# Reading a topoisomerase binding site through antibody mutants

One arginine stands out on this target surface: it is the only positively charged side chain in a patch otherwise made of aromatic, nonpolar, polar and acidic residues. The target is a DNA topoisomerase from Trichococcus, possibly just one domain of it; topoisomerases cut and rejoin DNA to change its coiling. The binder is an antibody Fv, with a heavy chain (HC) and a light chain (LC).

Target sequence: MSDTFFQEKTREQVLEWLRVKYDKGFRYVVRDCVNDTWLVIYSMKPKRYMDDGCWGYRERDFDNIESMPAEIIRNSDMHEISWNNRSPTDLEKLLKIGVK

Starting Fv, the first baseline: VH: QVQLQQSGAELVRAGSSVKMSCKASGYTSTLYVFNWVKQRPGQGLEWIGYIVPSSGATSYNEKFKGKTTLTVDRSSSTAYMQLRSLTSEDAAVYFCARARNYGHVLSYSRWASWGQGTTLTVSS VL: DIQMTQTTSSLSASLGDRVTISCRASQDIDIAVNWYQQKPDGTVKLLIYYAKHLQSGVPSRFSGSGSGTDYSLTISNLEHEDIATYFCQQSLMLPVTFGGGTKLEIK

The arginine is Arg74. In the starting model it forms salt bridges with LC Asp28 and LC Asp30. Nearby, LC Tyr49, LC Tyr50 and LC His53 rest against Val34, while the long third loop of the heavy chain, CDR-H3, runs past Tyr49, Asp52, Phe62 and Ala70. Binder residues always carry HC or LC here; residues without a label belong to the target. Numbering is sequential along each chain, not an antibody scheme.

Every structure and binding effect below is computed; plausible as they may be, these are predictions, not measurements. Each mutant is compared with the baseline, the best design up to that point.

## HC Gly103Arg and HC Val105Pro

This double mutant is expected to be a much weaker binder, so the baseline stays. Both positions lie in CDR-H3. In the baseline, HC Gly103 shares a backbone-to-backbone hydrogen bond with Ala70, and HC Val105 has no steady target contact. The model places neither new side chain reliably, so the contacts cannot explain the loss. Bulky arginine and rigid proline may both disturb the loop, and this pair cannot separate them.

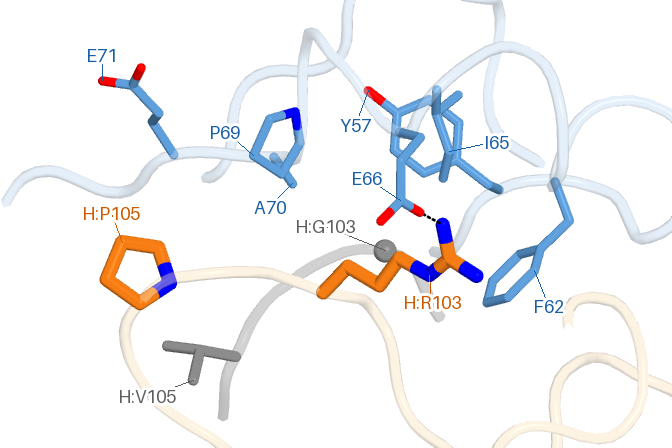
HC Gly103Arg and HC Val105Pro near Tyr57, Phe62, Ile65 and Ala70, with the old side chains gray, the new ones orange and the target's residues blue. Each close-up shows one of several predicted models, with close polar atoms joined by dashes; the discussion ignores those that don't recur across predictions.

## HC Leu31Asp

The replacement is computed to be unfavorable, and the baseline is kept. HC Leu31, in CDR-H1, rests against Glu59 and Phe62. The position of the new aspartate is too uncertain for its contacts to be read. A likely reason for the weaker prediction is charge: aspartate swaps a nonpolar side chain for a negative one beside the equally negative Glu59.

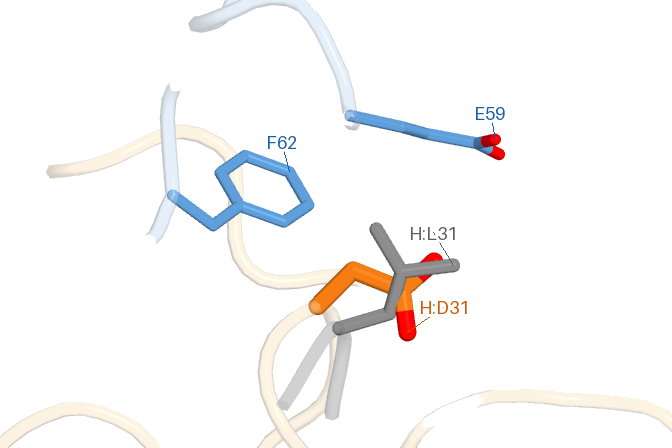
HC Leu31Asp beside Glu59 and Phe62.

## HC Arg110Lys and LC Asp30Ser

With these two replacements the mutant is expected to bind about as well as the baseline, which is retained. HC Arg110, in CDR-H3, only just reaches Asp52, and lysine does the same. In CDR-L1, LC Asp30 hydrogen-bonds to Thr37 and Trp38 and has a salt bridge with Arg74. Serine gives up the salt bridge but keeps both hydrogen bonds and sits against Trp38. HC Ser55 also gains contact with Glu66. Serine is small and still polar, which may be why so little changes.

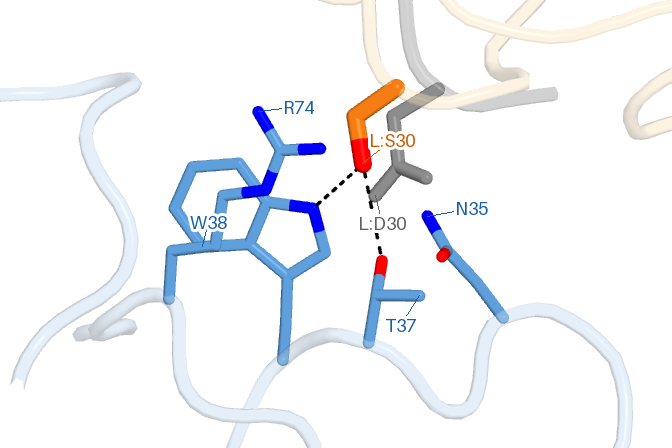
LC Asp30Ser among Asn35, Thr37, Trp38 and Arg74.

## HC Pro53Ala

This mutant is computed to be neutral, and the baseline remains in place. HC Pro53 belongs to CDR-H2 and has no steady contact with the target; the alanine has none either. With nothing gained or lost at the interface, an unchanged prediction is unsurprising.

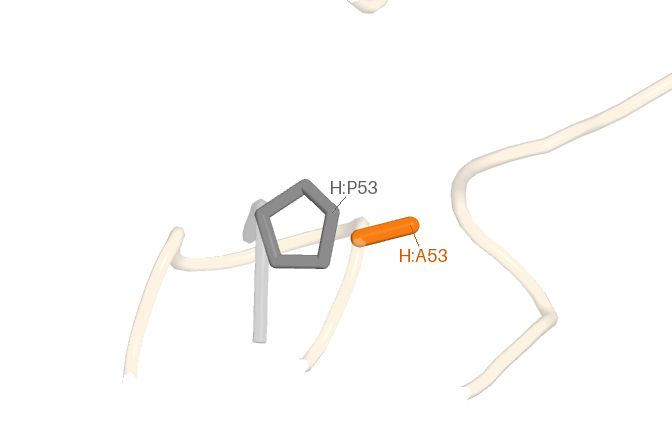
HC Pro53Ala, with no target residue close enough to be drawn.

## HC Asn101Tyr

Expected to be a weaker binder, this mutant does not displace the baseline. HC Asn101, in CDR-H3, lies against Phe62. Tyrosine leaves Phe62 and settles on Ile65 instead, while LC Met93 picks up a contact with Met1. The new side chain is much larger than asparagine, so it probably does not fit the space beside Phe62.

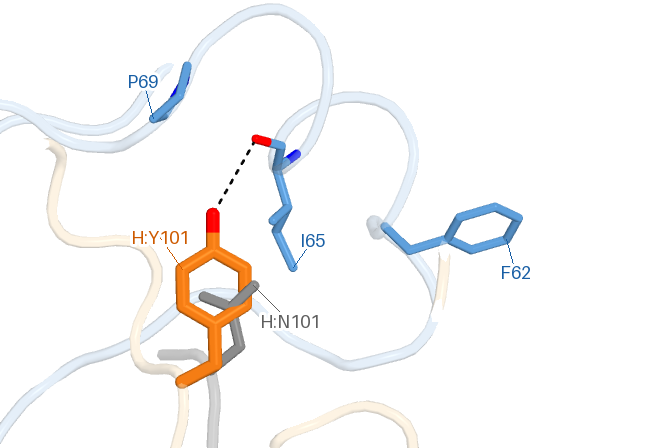
HC Asn101Tyr near Phe62, Ile65 and Pro69.

## LC Tyr49Phe and LC His53Asn

Together these replacements are computed to be favorable, and the mutant becomes the new baseline. Both residues face Val34, LC 49 from the framework and LC 53 from CDR-L2. Phenylalanine keeps the contact with Val34 without tyrosine's hydroxyl group. Asparagine also stays against Val34, and its side chain adds a hydrogen bond to that residue's backbone. The added bond is a plausible source of the gain, but the two replacements are never tested apart.

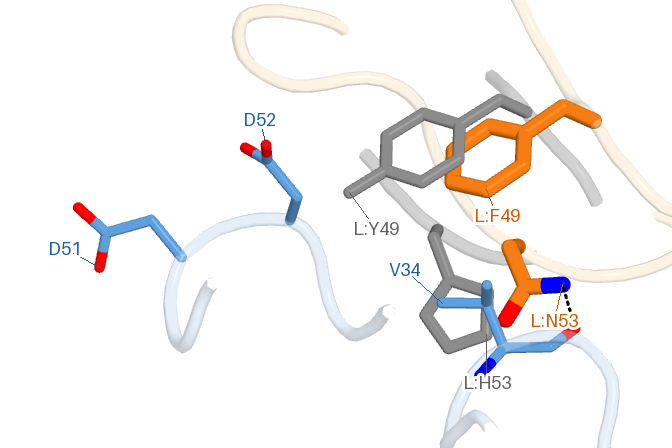
LC His53Asn and LC Tyr49Phe near Val34, Asp51 and Asp52.

## HC Tyr102Met

The methionine mutant is expected to be a weaker binder, leaving the baseline as it was. HC Tyr102 sits in CDR-H3 against Tyr49, Asp52, Cys54, Trp55 and Gly56, and hydrogen-bonds to Asp52. Methionine keeps most of this packing and the backbone hydrogen bond to Tyr42, but loses Trp55 and the bond to Asp52. HC Arg110 gains a salt bridge with Asp52, apparently without making up the difference. Methionine's nonpolar, non-aromatic side chain probably cannot replace tyrosine's mix of ring and hydroxyl.

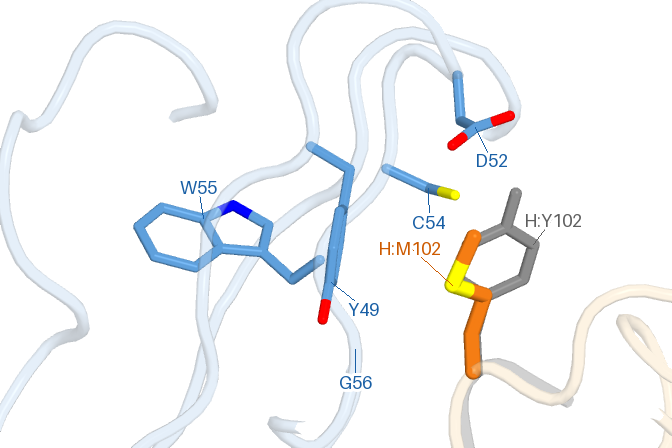
HC Tyr102Met among Tyr49, Asp52, Cys54, Trp55 and Gly56.

## HC Gly103Pro and LC Leu92Ile

For this pair the computed effect is unfavorable, and the baseline holds. In CDR-L3, isoleucine keeps all of leucine's contacts, with Phe5, Phe6 and Trp38. In CDR-H3, proline loses the backbone hydrogen bond between HC Gly103 and Ala70. HC Ser54 and HC Asn101 also leave Phe62, and HC Tyr102 leaves Tyr49, although HC Arg110 gains a salt bridge with Asp52. The contacts point towards proline, whose rigid ring restricts the backbone, but the pair does not prove it.

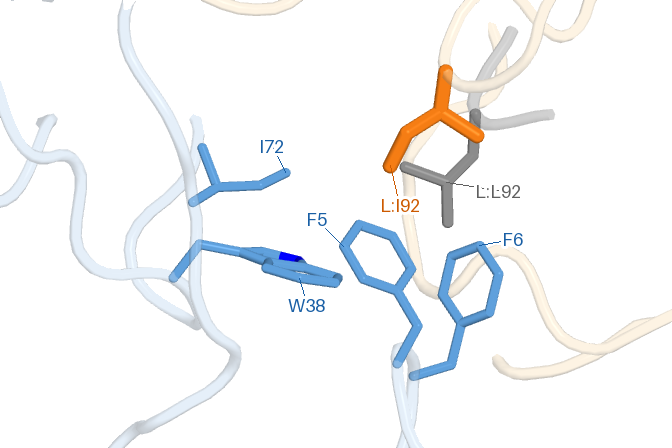
LC Leu92Ile near Phe5, Phe6, Trp38 and Ile72.

## HC Gly103Arg

On its own, this replacement is expected to give a weaker binder than the baseline, which is kept. The arginine does find partners: a salt bridge with Asp32 and contacts with Tyr42 and Ala70, with the backbone bond to Ala70 intact. Yet the whole pose shifts. HC Arg74 loses its salt bridge with Asp63, HC Tyr102 leaves Gly56 and HC His104 leaves Val40, while HC Arg110 gains a salt bridge with Asp52. Arginine is far larger than glycine, and making room for it probably costs more than its new contacts return.

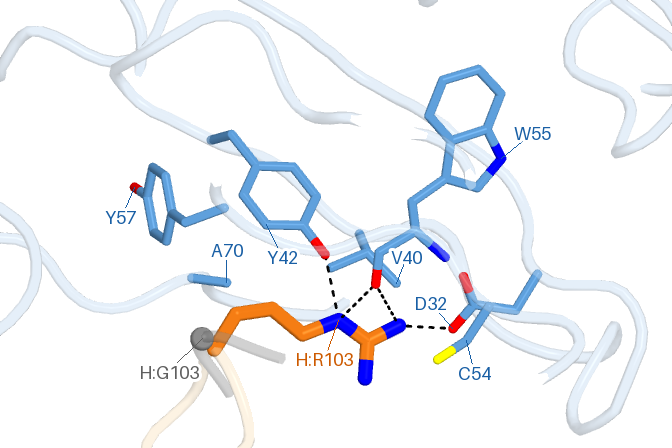
HC Gly103Arg near Asp32, Val40, Tyr42 and Ala70.

## HC Arg100His and LC Asp28Asn

This mutant is computed to be on a par with the baseline, so nothing is carried forward. In CDR-H3, HC Arg100 has a salt bridge with Asp52; histidine merely comes near it. In CDR-L1, LC Asp28 has a salt bridge with Arg74; asparagine loses it and only grazes Phe6. The salt bridge between HC Arg74 and Asp63 disappears too, as does HC Asn101's contact with Phe62. So many losses would suggest weaker binding, and the contacts do not explain why none is predicted.

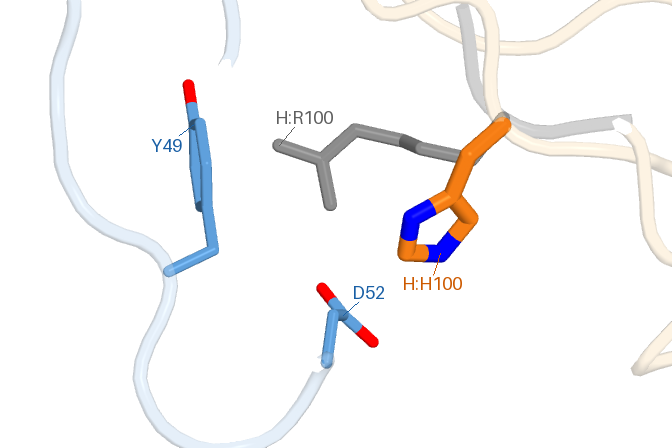
HC Arg100His near Tyr49 and Asp52.

## HC Tyr102Arg

Here the mutant is expected to be a weaker binder, and the baseline stands. Arginine forms a salt bridge with Asp52 and still touches Tyr49, Cys54 and Gly56. It loses tyrosine's contact with Trp55 and the backbone hydrogen bond to Tyr42. A charge pair with Asp52 therefore does not seem to compensate for the lost aromatic ring.

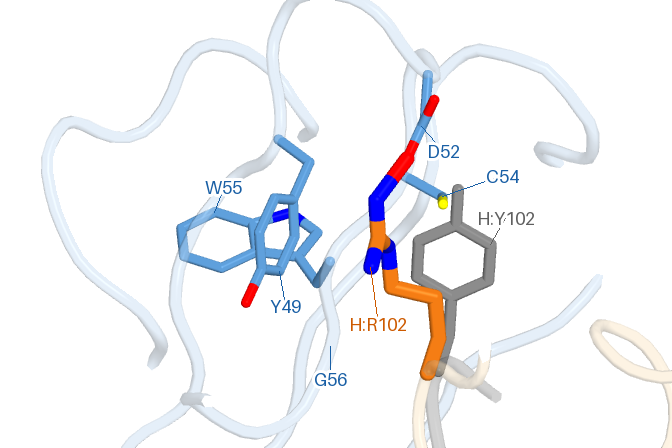
HC Tyr102Arg among Tyr49, Asp52, Cys54, Trp55 and Gly56.

## HC Gly103Phe

Phenylalanine at this position is computed to be unfavorable, and the baseline is unchanged. The backbone hydrogen bond with Ala70 is lost, and the new ring rests on Ile65. HC Ser55 gains a hydrogen bond to Glu66, but HC Tyr102 loses Tyr49 and Gly56, and HC Arg74 loses its salt bridge with Asp63. As with arginine, the likely problem is size where glycine has no side chain at all.

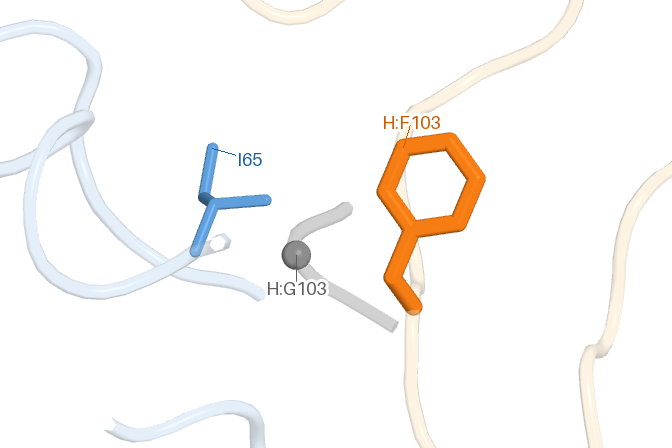
HC Gly103Phe near Ile65, with the old binder laid onto the new pose.

## HC Leu31Ser and HC Asn101Ile

The double mutant is expected to be a much weaker binder, and the baseline is retained. Serine in CDR-H1 moves from Glu59 to Phe62, while isoleucine in CDR-H3 leaves Phe62 for Ile65. The pose shifts: HC His104 leaves Val40, HC Leu106 leaves Ile72, and the salt bridge between HC Arg74 and Asp63 is gone. HC Arg110 gains one with Asp52. Isoleucine cannot offer asparagine's polar side chain, which may matter, but this pair alone does not assign the blame.

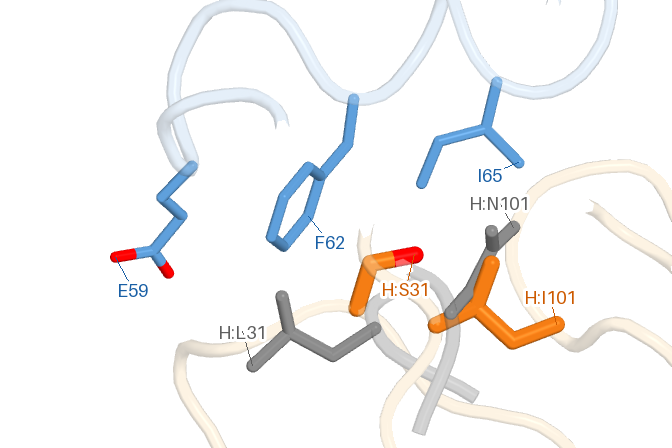
HC Leu31Ser and HC Asn101Ile near Glu59, Phe62 and Ile65.

## HC Leu31Ser

Alone, the serine is computed to make no real difference, and the baseline stays. It again trades Glu59 for Phe62, and HC Arg100 gains contact with Tyr49. A small, uncharged side chain seems to be tolerated here. The large loss in the double mutant therefore depends on HC Asn101Ile, either by itself or in combination with the serine.

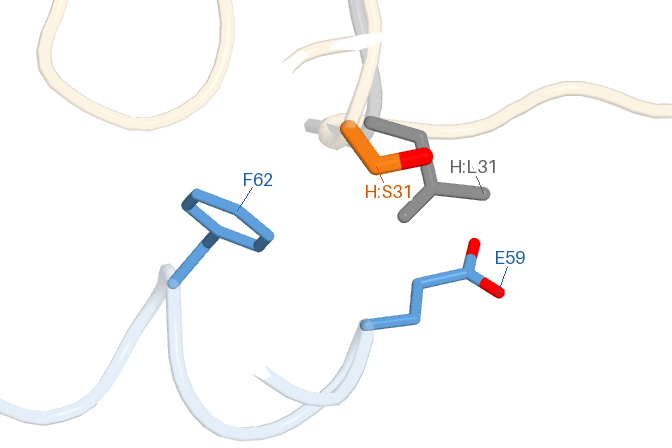
HC Leu31Ser beside Glu59 and Phe62.

## HC Leu106Ile

This replacement is computed to be favorable, and the mutant becomes the baseline. HC Leu106, in CDR-H3, rests on Ile72. Isoleucine, equally nonpolar but differently branched, keeps Ile72 and adds Trp38, while LC Leu92 loses Phe5. The change in shape probably lets the side chain meet more of this nonpolar surface.

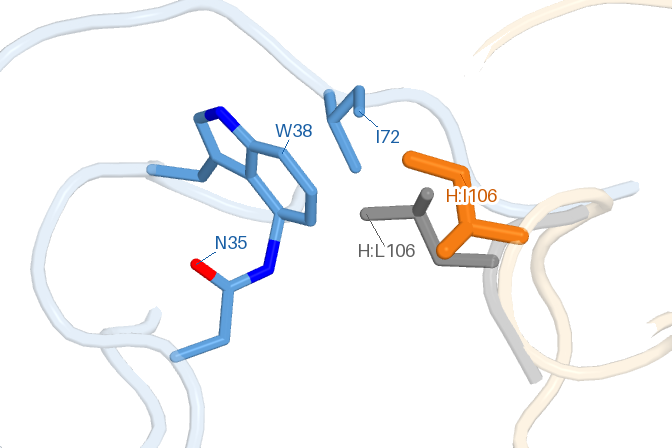
HC Leu106Ile near Asn35, Trp38 and Ile72.

## LC Asp30Ala

The alanine mutant is expected to be a stronger binder and replaces the baseline. LC Asp30 gives up its salt bridge with Arg74 and its hydrogen bonds to Thr37 and Trp38. Alanine sits against Phe6, Trp38 and Arg74, and its backbone hydrogen-bonds to Asn35 and Thr37. The side chain of HC Arg110 gains a hydrogen bond to the backbone of Asp52, though HC Ile106 loses Trp38 and HC Arg74 loses Asp63. A small nonpolar side chain probably suits the aromatic neighbors better than a charged one.

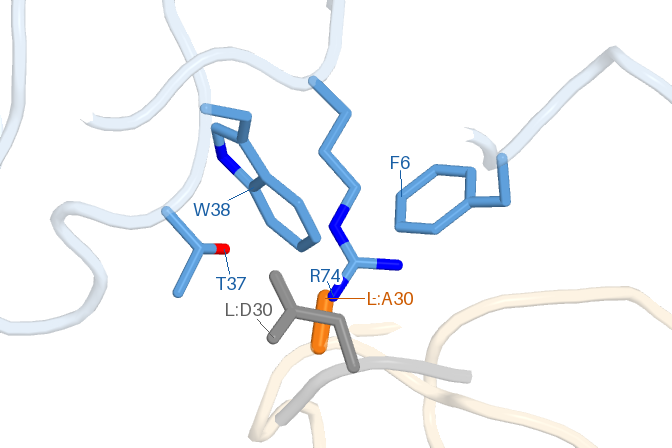
LC Asp30Ala near Phe6, Thr37, Trp38 and Arg74.

## The best design

The last mutant is the overall best and is expected to bind far more strongly than the starting Fv. It carries LC Tyr49Phe, LC His53Asn, HC Leu106Ile and LC Asp30Ala.

Final Fv: VH: QVQLQQSGAELVRAGSSVKMSCKASGYTSTLYVFNWVKQRPGQGLEWIGYIVPSSGATSYNEKFKGKTTLTVDRSSSTAYMQLRSLTSEDAAVYFCARARNYGHVISYSRWASWGQGTTLTVSS VL: DIQMTQTTSSLSASLGDRVTISCRASQDIAIAVNWYQQKPDGTVKLLIFYAKNLQSGVPSRFSGSGSGTDYSLTISNLEHEDIATYFCQQSLMLPVTFGGGTKLEIK

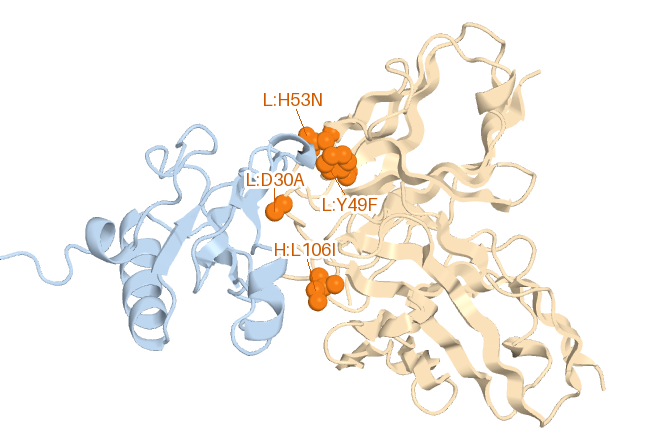
The whole final complex, with the target pale blue, the binder pale orange and the side chains that differ from the start shown as orange spheres.

## What this target wants from a binder

The predictions favor a heavy chain centered on HC Tyr102, whose ring and hydroxyl serve Tyr49, Asp52, Cys54 and Gly56 together; neither methionine nor arginine matches it. Next to it, HC 103 should stay glycine. Arginine and phenylalanine are each unfavorable there, and proline probably is too, though it was tested only alongside another replacement. HC 101 favors asparagine against Phe62: tyrosine is weaker, and isoleucine is implicated in a large loss.

At HC 31, leucine or serine is acceptable, but a negative charge near Glu59 is best avoided. HC 106 favors isoleucine over leucine, although its contact with Trp38 is absent from the final model.

On the light chain, LC 30 favors small, nonpolar alanine near Phe6 and Trp38. Serine there looked neutral, but in an earlier baseline and with a second replacement. Against Val34, phenylalanine at LC 49 and asparagine at LC 53 are favored as a pair, with their separate shares unknown.

Charge deserves caution. LC Asp28 still pairs with Arg74 in the final model, and HC Arg100 with Asp52, yet replacing both together made no predicted difference. Adding a salt bridge at HC 102 or HC 103 did not help either. For this site, the predictions reward a close fit to the aromatic and nonpolar surface more consistently than extra charge pairs.